The target is an AcrR family transcriptional regulator from Actinomycetes.

Target sequence: MNATKERVAEAARAILVGEGADAVTMRRVAEMVGVTAMAIYKHYPGREALLAAVADRTFDELGEDWGTKVPDGDWETRLMCLLDDFLDFALGRPHLYTFLMTDRRDRARRFPDDFRRNGSPAFTRVVELTEEGMRLGLLHPDDPLETALALTSPVQGLVQLYLGGRVGLEEDDFRALCARTVRRNLRGLRA

Starting minibinder sequence: PLTREEALEDAEYLFNYAKRKAHKKFGGNLPPEVRELIRRTGEAFRENGASPEFARLLERLKALV

Computed backbone of the complex, before any changes:
């Protein structure tokens, strides 16, 4: 019986998206769904478990989009498509981005072992593209996991500065800055 | 400050982003007005780069996607 479990997870995600992870409480979720908090505990034995399920579901959804949409185009164009998908996510749902990417969580994936074996579907797309760039002779041969991290980390840093109010650019100018940063980084990674 | 070349690269990137949003929103069946606007915006960019006409056309495209 998954109907209540699904409704509870969706309610938690809605609160998280709108107000942030700290606003998610078992009581608020129960009120939104129309059940008791004890009914929620049958499915999620605590707030941490509920938030972990929200995180897992969100990562799956992000990877599903990337896994089914492989654009035609040269290698760099495809990299820019991944950048756009990431920025659309981070700038469109900043509370969810913060929860998934920056908040300290017990179940957060840890580099290197978790990224090697159980990396997020979104990050896996970057690793796959990095491997292809090396096969095509576009990138200097190296560890593809570390290269993918090198490509993605500066944009993560820029997003955190932007969401923290430390970058005084309109959104389009910020996106262009991110793209320029990726191109600058590629100069150091190219064969 | 941006070089002329960087300004052109930024403009091209933002145009490509708007085009990608259009394809995500409408799939393979772009409305005729969106398709025409993409064509005109691309032509303006090829002819005169990041001109005021290009900027106006890009803003119109962004409003539809």
């Amino acid at each position: 019986m998954n109907a209540t479990k699904e409704r509870v997870a969706e309610a938690a995600r809605a609160i998280l998206v709108g107000e942030g992870a700290d606003a998610v409480t078992m009581r608020r979720v129960a009120e939104m769904v129309g059940v008791t908090a004890m009914a929620i505990y049958k499915h999620y034995p605590g707030r941490e478990a509920l938030l972990a399920a929200v995180a897992d579901r969100t990562f799956d959804e992000l990877g599903e989009d990337w896994g089914t949409k492989v654009p035609d185009g040269d290698w760099e164009t495809r990299l820019m498509c991944l950048l756009d998908d990431f920025l659309d996510f981070a700038l469109g749902r900043p509370h969810l981005y913060t929860f998934l990417m920056t908040d300290r969580r017990d179940r957060a994936r840890r580099f290197p072992d978790d990224f090697r074996r159980n990396g997020s579907p979104a990050f896996t797309r970057v690793v796959e593209l990095t491997e292809e760039g090396m096969r095509l002779g576009l990138l200097h041969p190296d560890d593809p996991l570390e290269t993918a991290l090198a490509l993605t980390s500066p944009v993560q840093g820029l997003v955190q500065l932007y969401l923290g109010g430390r970058v005084g650019l309109e959104e389009d100018d910020f996106r262009a800055l991110c793209a320029r940063t990726v191109r600058r980084n590629l100069r150091g990674l190219r064969a | 400050p941006l070089t002329r070349e960087e300004a052109l690269e930024d403009a091209e990137y933002l145009f490509n982003y708007a085009k990608r949003k259009a394809h995500k929103k409408f799939g393979g069946n772009l409305p005729p007005e969106v398709r025409e606007l993409i064509r005109r915006t691309g032509e303006a960019f090829r002819e005169n780069g990041a001109s005021p006409e290009f900027a106006r056309l890009l803003e119109r495209l962004k409003a539809l996607v």

Every structure and every change in binding described here was predicted, not measured.

Round 1 changed the binder's Y to W at position 13, which was computed to be strongly unfavorable. On the binder's first helix, Y13 had hydrogen-bonded to target D84 and rested against D84, R175, A176 and A179. The variant could not be placed reliably on the target. Tryptophan is bulkier and lacks the hydroxyl, and either difference might have mattered.

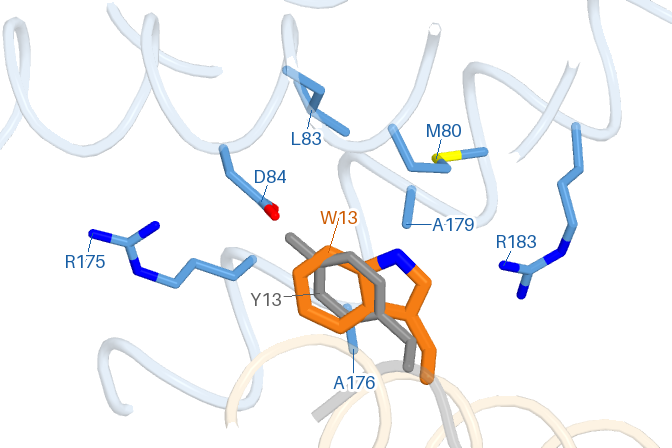
Y to W at position 13 near target D84, R175, A176 and A179, with the old side chain gray, the new one orange and target residues blue. Throughout, dashed lines are the polar contacts of just the one model drawn; a bond that most other predictions lack is treated as absent in the text.

Round 2 combined R to H at position 20 with H to M at position 23. The pair was computed to be favorable and entered the working design. R20 had touched target C81 and formed a salt bridge with D84, whereas H20 lay against both and hydrogen-bonded to D84. H23 had lacked a consistent partner, while M23 reached target P71, a reasonable match for a nonpolar side chain. This round alone could not apportion the credit.

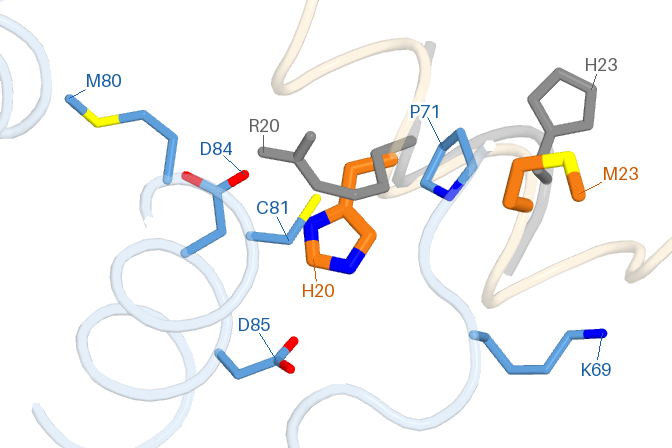
R to H at position 20 and H to M at position 23, with target P71, C81 and D84.

In round 3, Y to R at position 17 was computed to be unfavorable. Y17 had leaned on target D84, D88 and R175, hydrogen-bonding to D88 and R175. Arginine formed salt bridges with the aspartates but put a positive charge beside R175, and binder H20 lost its hold on D84. A neutral ring probably suited this mixed-charge patch better.

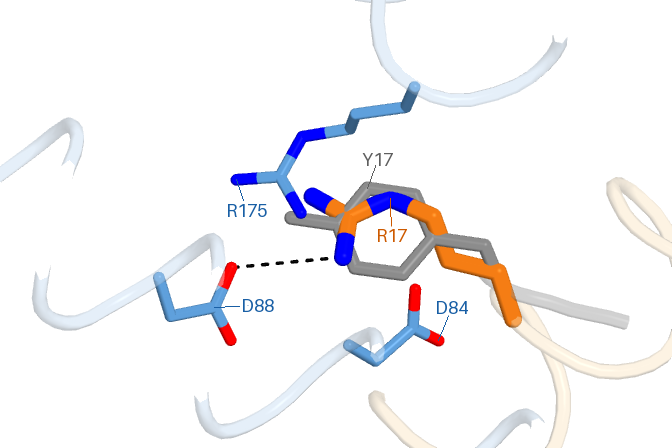
Y to R at position 17, with target D84, D88 and R175.

Round 4 tried N to L at position 16, a substitution computed to be favorable and carried forward. N16 had made no lasting contact, but leucine settled against target T77 and M80. Covering that largely nonpolar surface apparently outweighed the loss of a salt bridge between binder D10 and target R183.

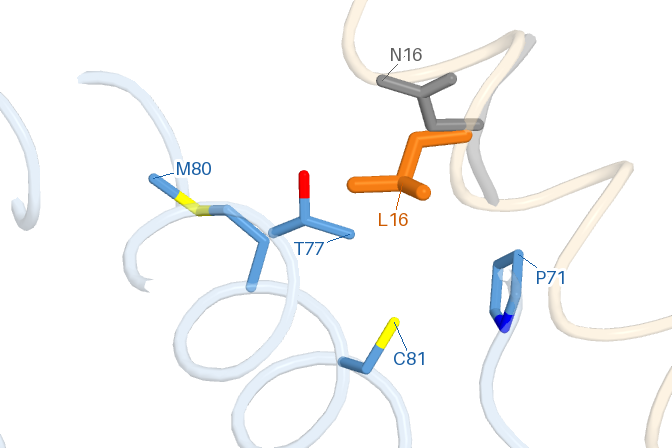
N to L at position 16, with target T77, M80 and C81.

Round 5 paired E to A at position 6 with D to I at position 10, and the result was computed to be strongly unfavorable. E6 had formed a salt bridge with target R184 and D10 with R180, with D10 also touching A176. No dependable binding arrangement emerged for the variant. Removing both acids facing these arginines was a plausible cause, though their separate effects were unresolved.

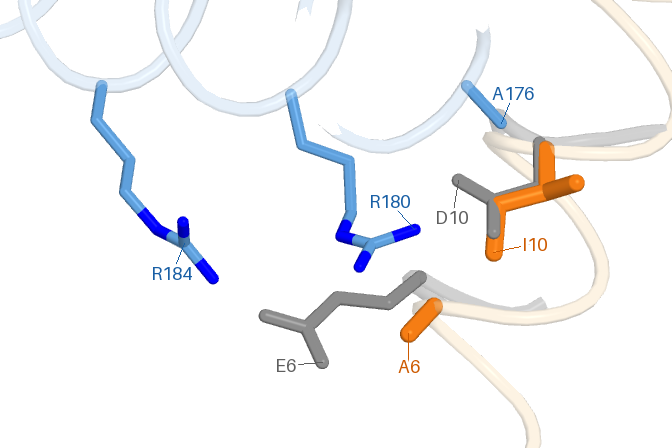
E to A at position 6 and D to I at position 10, overlaid on the earlier design's pose, with target A176, R180 and R184.

For round 6, Y to D at position 13 was computed to be highly unfavorable. In the working design, Y13 now touched target M80 as well as its earlier partners. Aspartate left the binder's placement uncertain, perhaps because it removed the ring and brought a negative charge toward target D84.

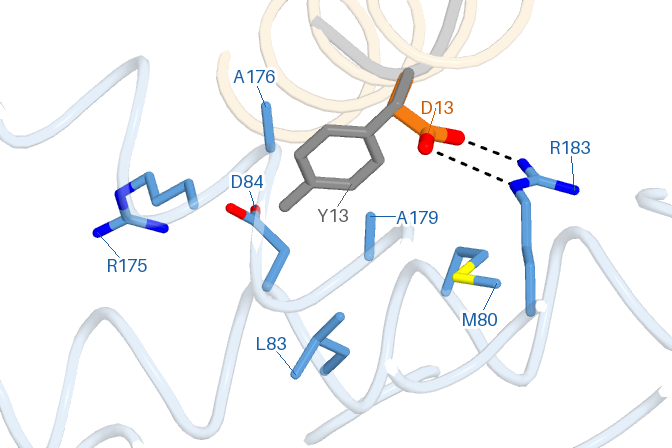
Y to D at position 13, with target M80, D84, R175, A176 and A179.

Round 7 made two substitutions, Y to N at position 13 and M to Y at position 23, together computed to be very unfavorable. Again, no trustworthy complex was predicted. Asparagine could hydrogen-bond but was probably too small to cover the tyrosine's site. M23 had been lying against target V70 and P71, and the effect of replacing it could not be separated out.

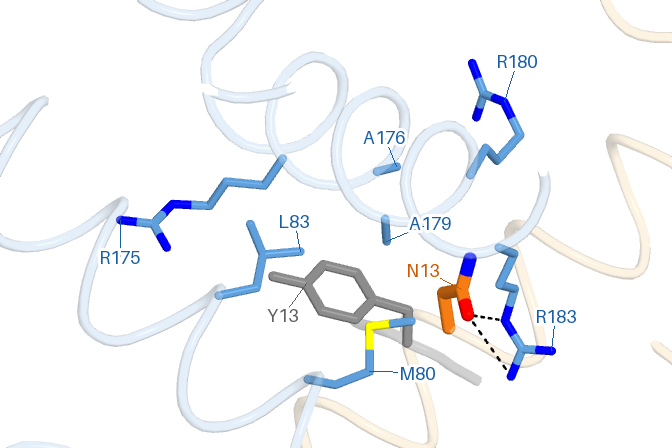
Y to N at position 13, with target M80, R175, A176 and A179.

Y to Q at position 17, in round 8, was computed to be strongly unfavorable. Glutamine hydrogen-bonded to target D84 but gave up the tyrosine's packing and its bonds to D88 and R175. Binder Y13 also lost D84 and D10 lost A176, although L16 gained target C81. As with arginine, a flexible polar side chain seemed unable to replace the ring or preserve neighboring contacts.

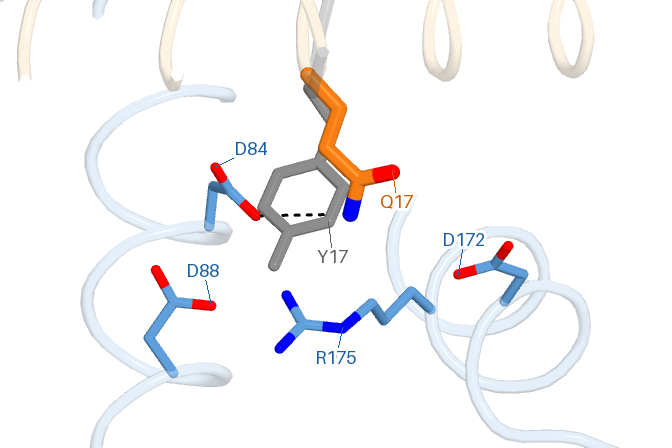
Y to Q at position 17, with target D84, D88 and R175.

Round 9 changed H to W at position 20 and was computed to be markedly unfavorable. H20 had by then been nestled against target V70, P71, C81 and D84, with hydrogen bonds to D84 and the backbone of K69. The tryptophan variant had no convincing position on the target, suggesting that the larger ring did not fit between the target's loop and helix.

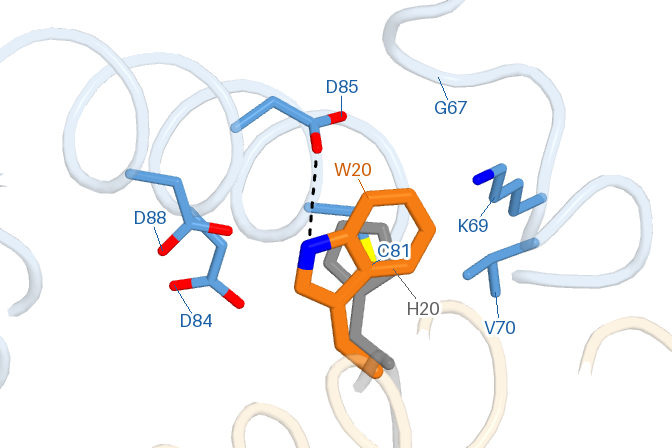
H to W at position 20, with target K69, V70, C81 and D84.

Round 10 restored the starting residue with H to R at position 20, and this was computed to be strongly unfavorable. Arginine touched target C81 and regained the D84 salt bridge, but abandoned K69, V70 and P71. Binder D10, Y13 and L16 also lost packing against target R180, M80 and T77, respectively. Because M23 stayed in place, this showed that histidine itself mattered in the working design, probably through its compact fit.

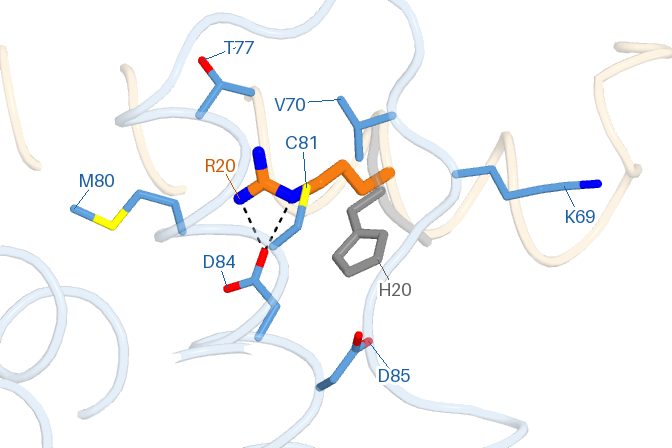
H to R at position 20, with target K69, V70, C81 and D84.

In round 11, L to H at position 14 and L to N at position 16 were jointly computed to be very unfavorable. H14 touched target D172 as leucine had, while N16 let go of T77 and M80. Binder Y13 lost target M80, and H20 lost P71 and traded its hydrogen bond to D84 for one to D85. Round 4 suggested that removing L16 contributed, but the effect of H14 remained unknown.

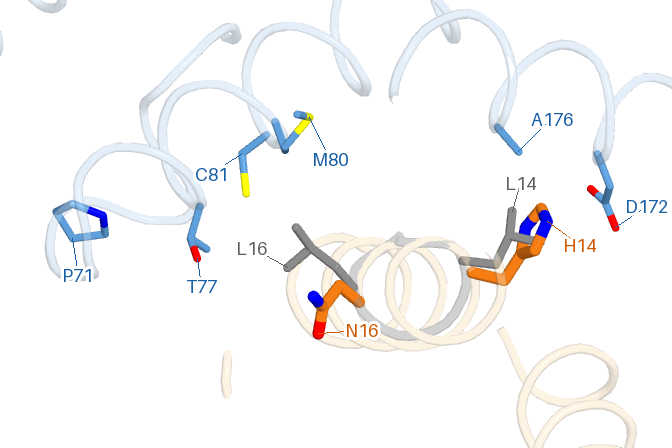
L to H at position 14 and L to N at position 16, with target T77, M80 and D172.

Round 12 tested D to E at position 10, which was computed to be strongly unfavorable. Glutamate kept the contact with target A176 and the salt bridge to R180, but no longer packed against that arginine, and its charge came close to target D173. Repulsion from the longer reach may have contributed, though these modest changes did not fully explain so large a penalty.

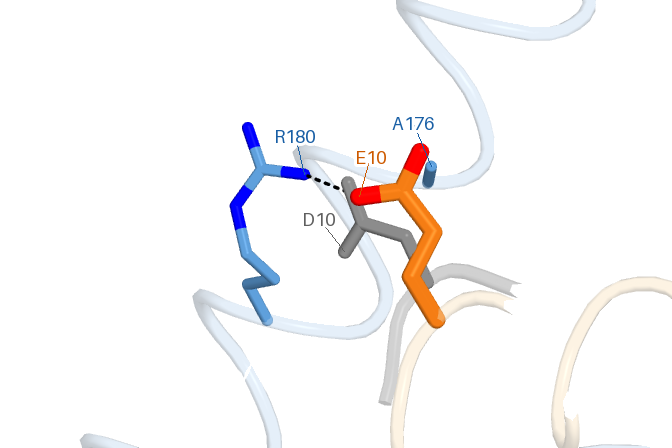
D to E at position 10, with target A176 and R180.

With Y to A at position 13, round 13 was computed to be heavily unfavorable. The model could not settle on a bound arrangement. Alanine offered neither a hydrogen bond to target D84 nor a ring to cover M80, R175, A176 and A179. Since larger and smaller replacements had all fared poorly, the site appeared to need tyrosine's particular shape and chemistry.

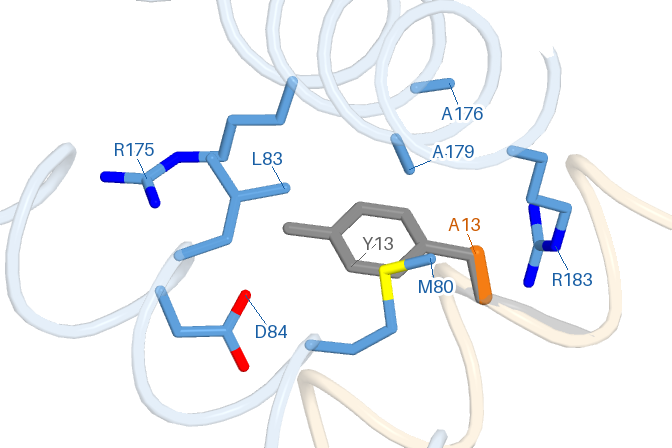
Y to A at position 13, overlaid on the earlier design's pose, with target M80, D84, R175, A176 and A179.

Round 14 changed E to H at position 6. This was computed to be roughly neutral and was not kept. Histidine still rested on target R180 but lost the salt bridge to R184. Meanwhile, binder E9 gained contact with R180 and Y13 lost M80. The R184 bridge therefore looked dispensable, hinting that position 10 had mattered more in round 5, though alanine at position 6 was never tried alone.

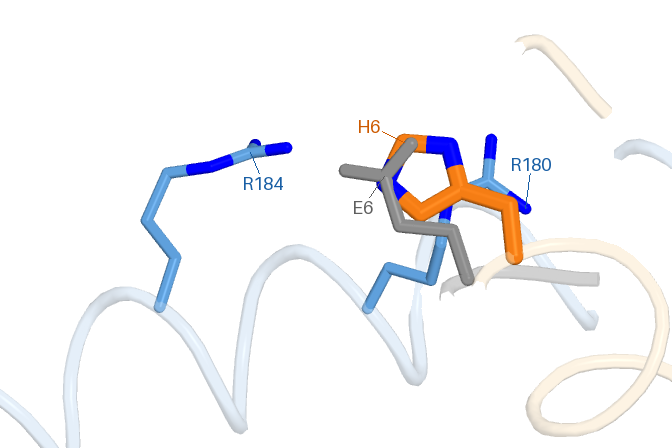
E to H at position 6, with target R180 and R184.

In round 15, E to F at position 9 was computed to be favorable, and it joined the working design. E9 had been touching only target R183, without its initial salt bridge. Phenylalanine spread across A179, R180 and R183. Arginines offer hydrocarbon stems and flat charged groups that can pack against an aromatic ring, which may explain why it outdid an acid here.

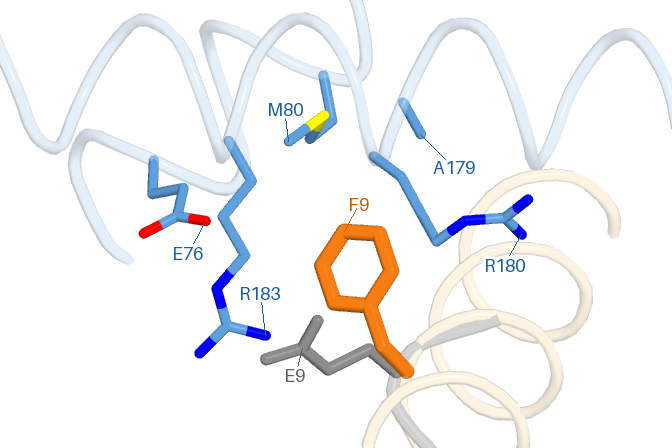
E to F at position 9, with target A179, R180 and R183.

The best design overall carried F9, L16, H20 and M23. It was computed to be far more favorable than the start, with a confidently predicted interface.

Its sequence: PLTREEALFDAEYLFLYAKHKAMKKFGGNLPPEVRELIRRTGEAFRENGASPEFARLLERLKALV

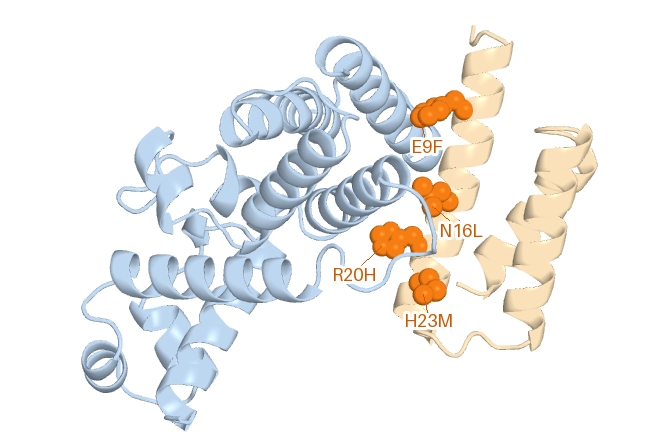
The whole final complex, with the target pale blue, the binder pale orange and side chains that differ from the start shown as orange spheres.

For this target, the predictions favor a binder helix carrying closely fitted rings along one face. They call for tyrosine at position 13, covering target M80, R175, A176 and A179 while bonding to D84, and tyrosine at 17, bridging D88 and R175. Position 20 favors a compact histidine between the target's V70–P71 loop and D84, and position 10 a short aspartate paired with R180.

Around that core, the predictions reward nonpolar coverage from leucine at 16 on target T77 and M80, and phenylalanine at 9 on A179, R180 and R183. Methionine at 23 contacts the loop, though its own contribution was not isolated, and position 6 tolerates histidine. The modelled results argue against replacing either tyrosine, using tryptophan or arginine at 20, lengthening the acid at 10, or giving up a well-fitted ring for a salt bridge.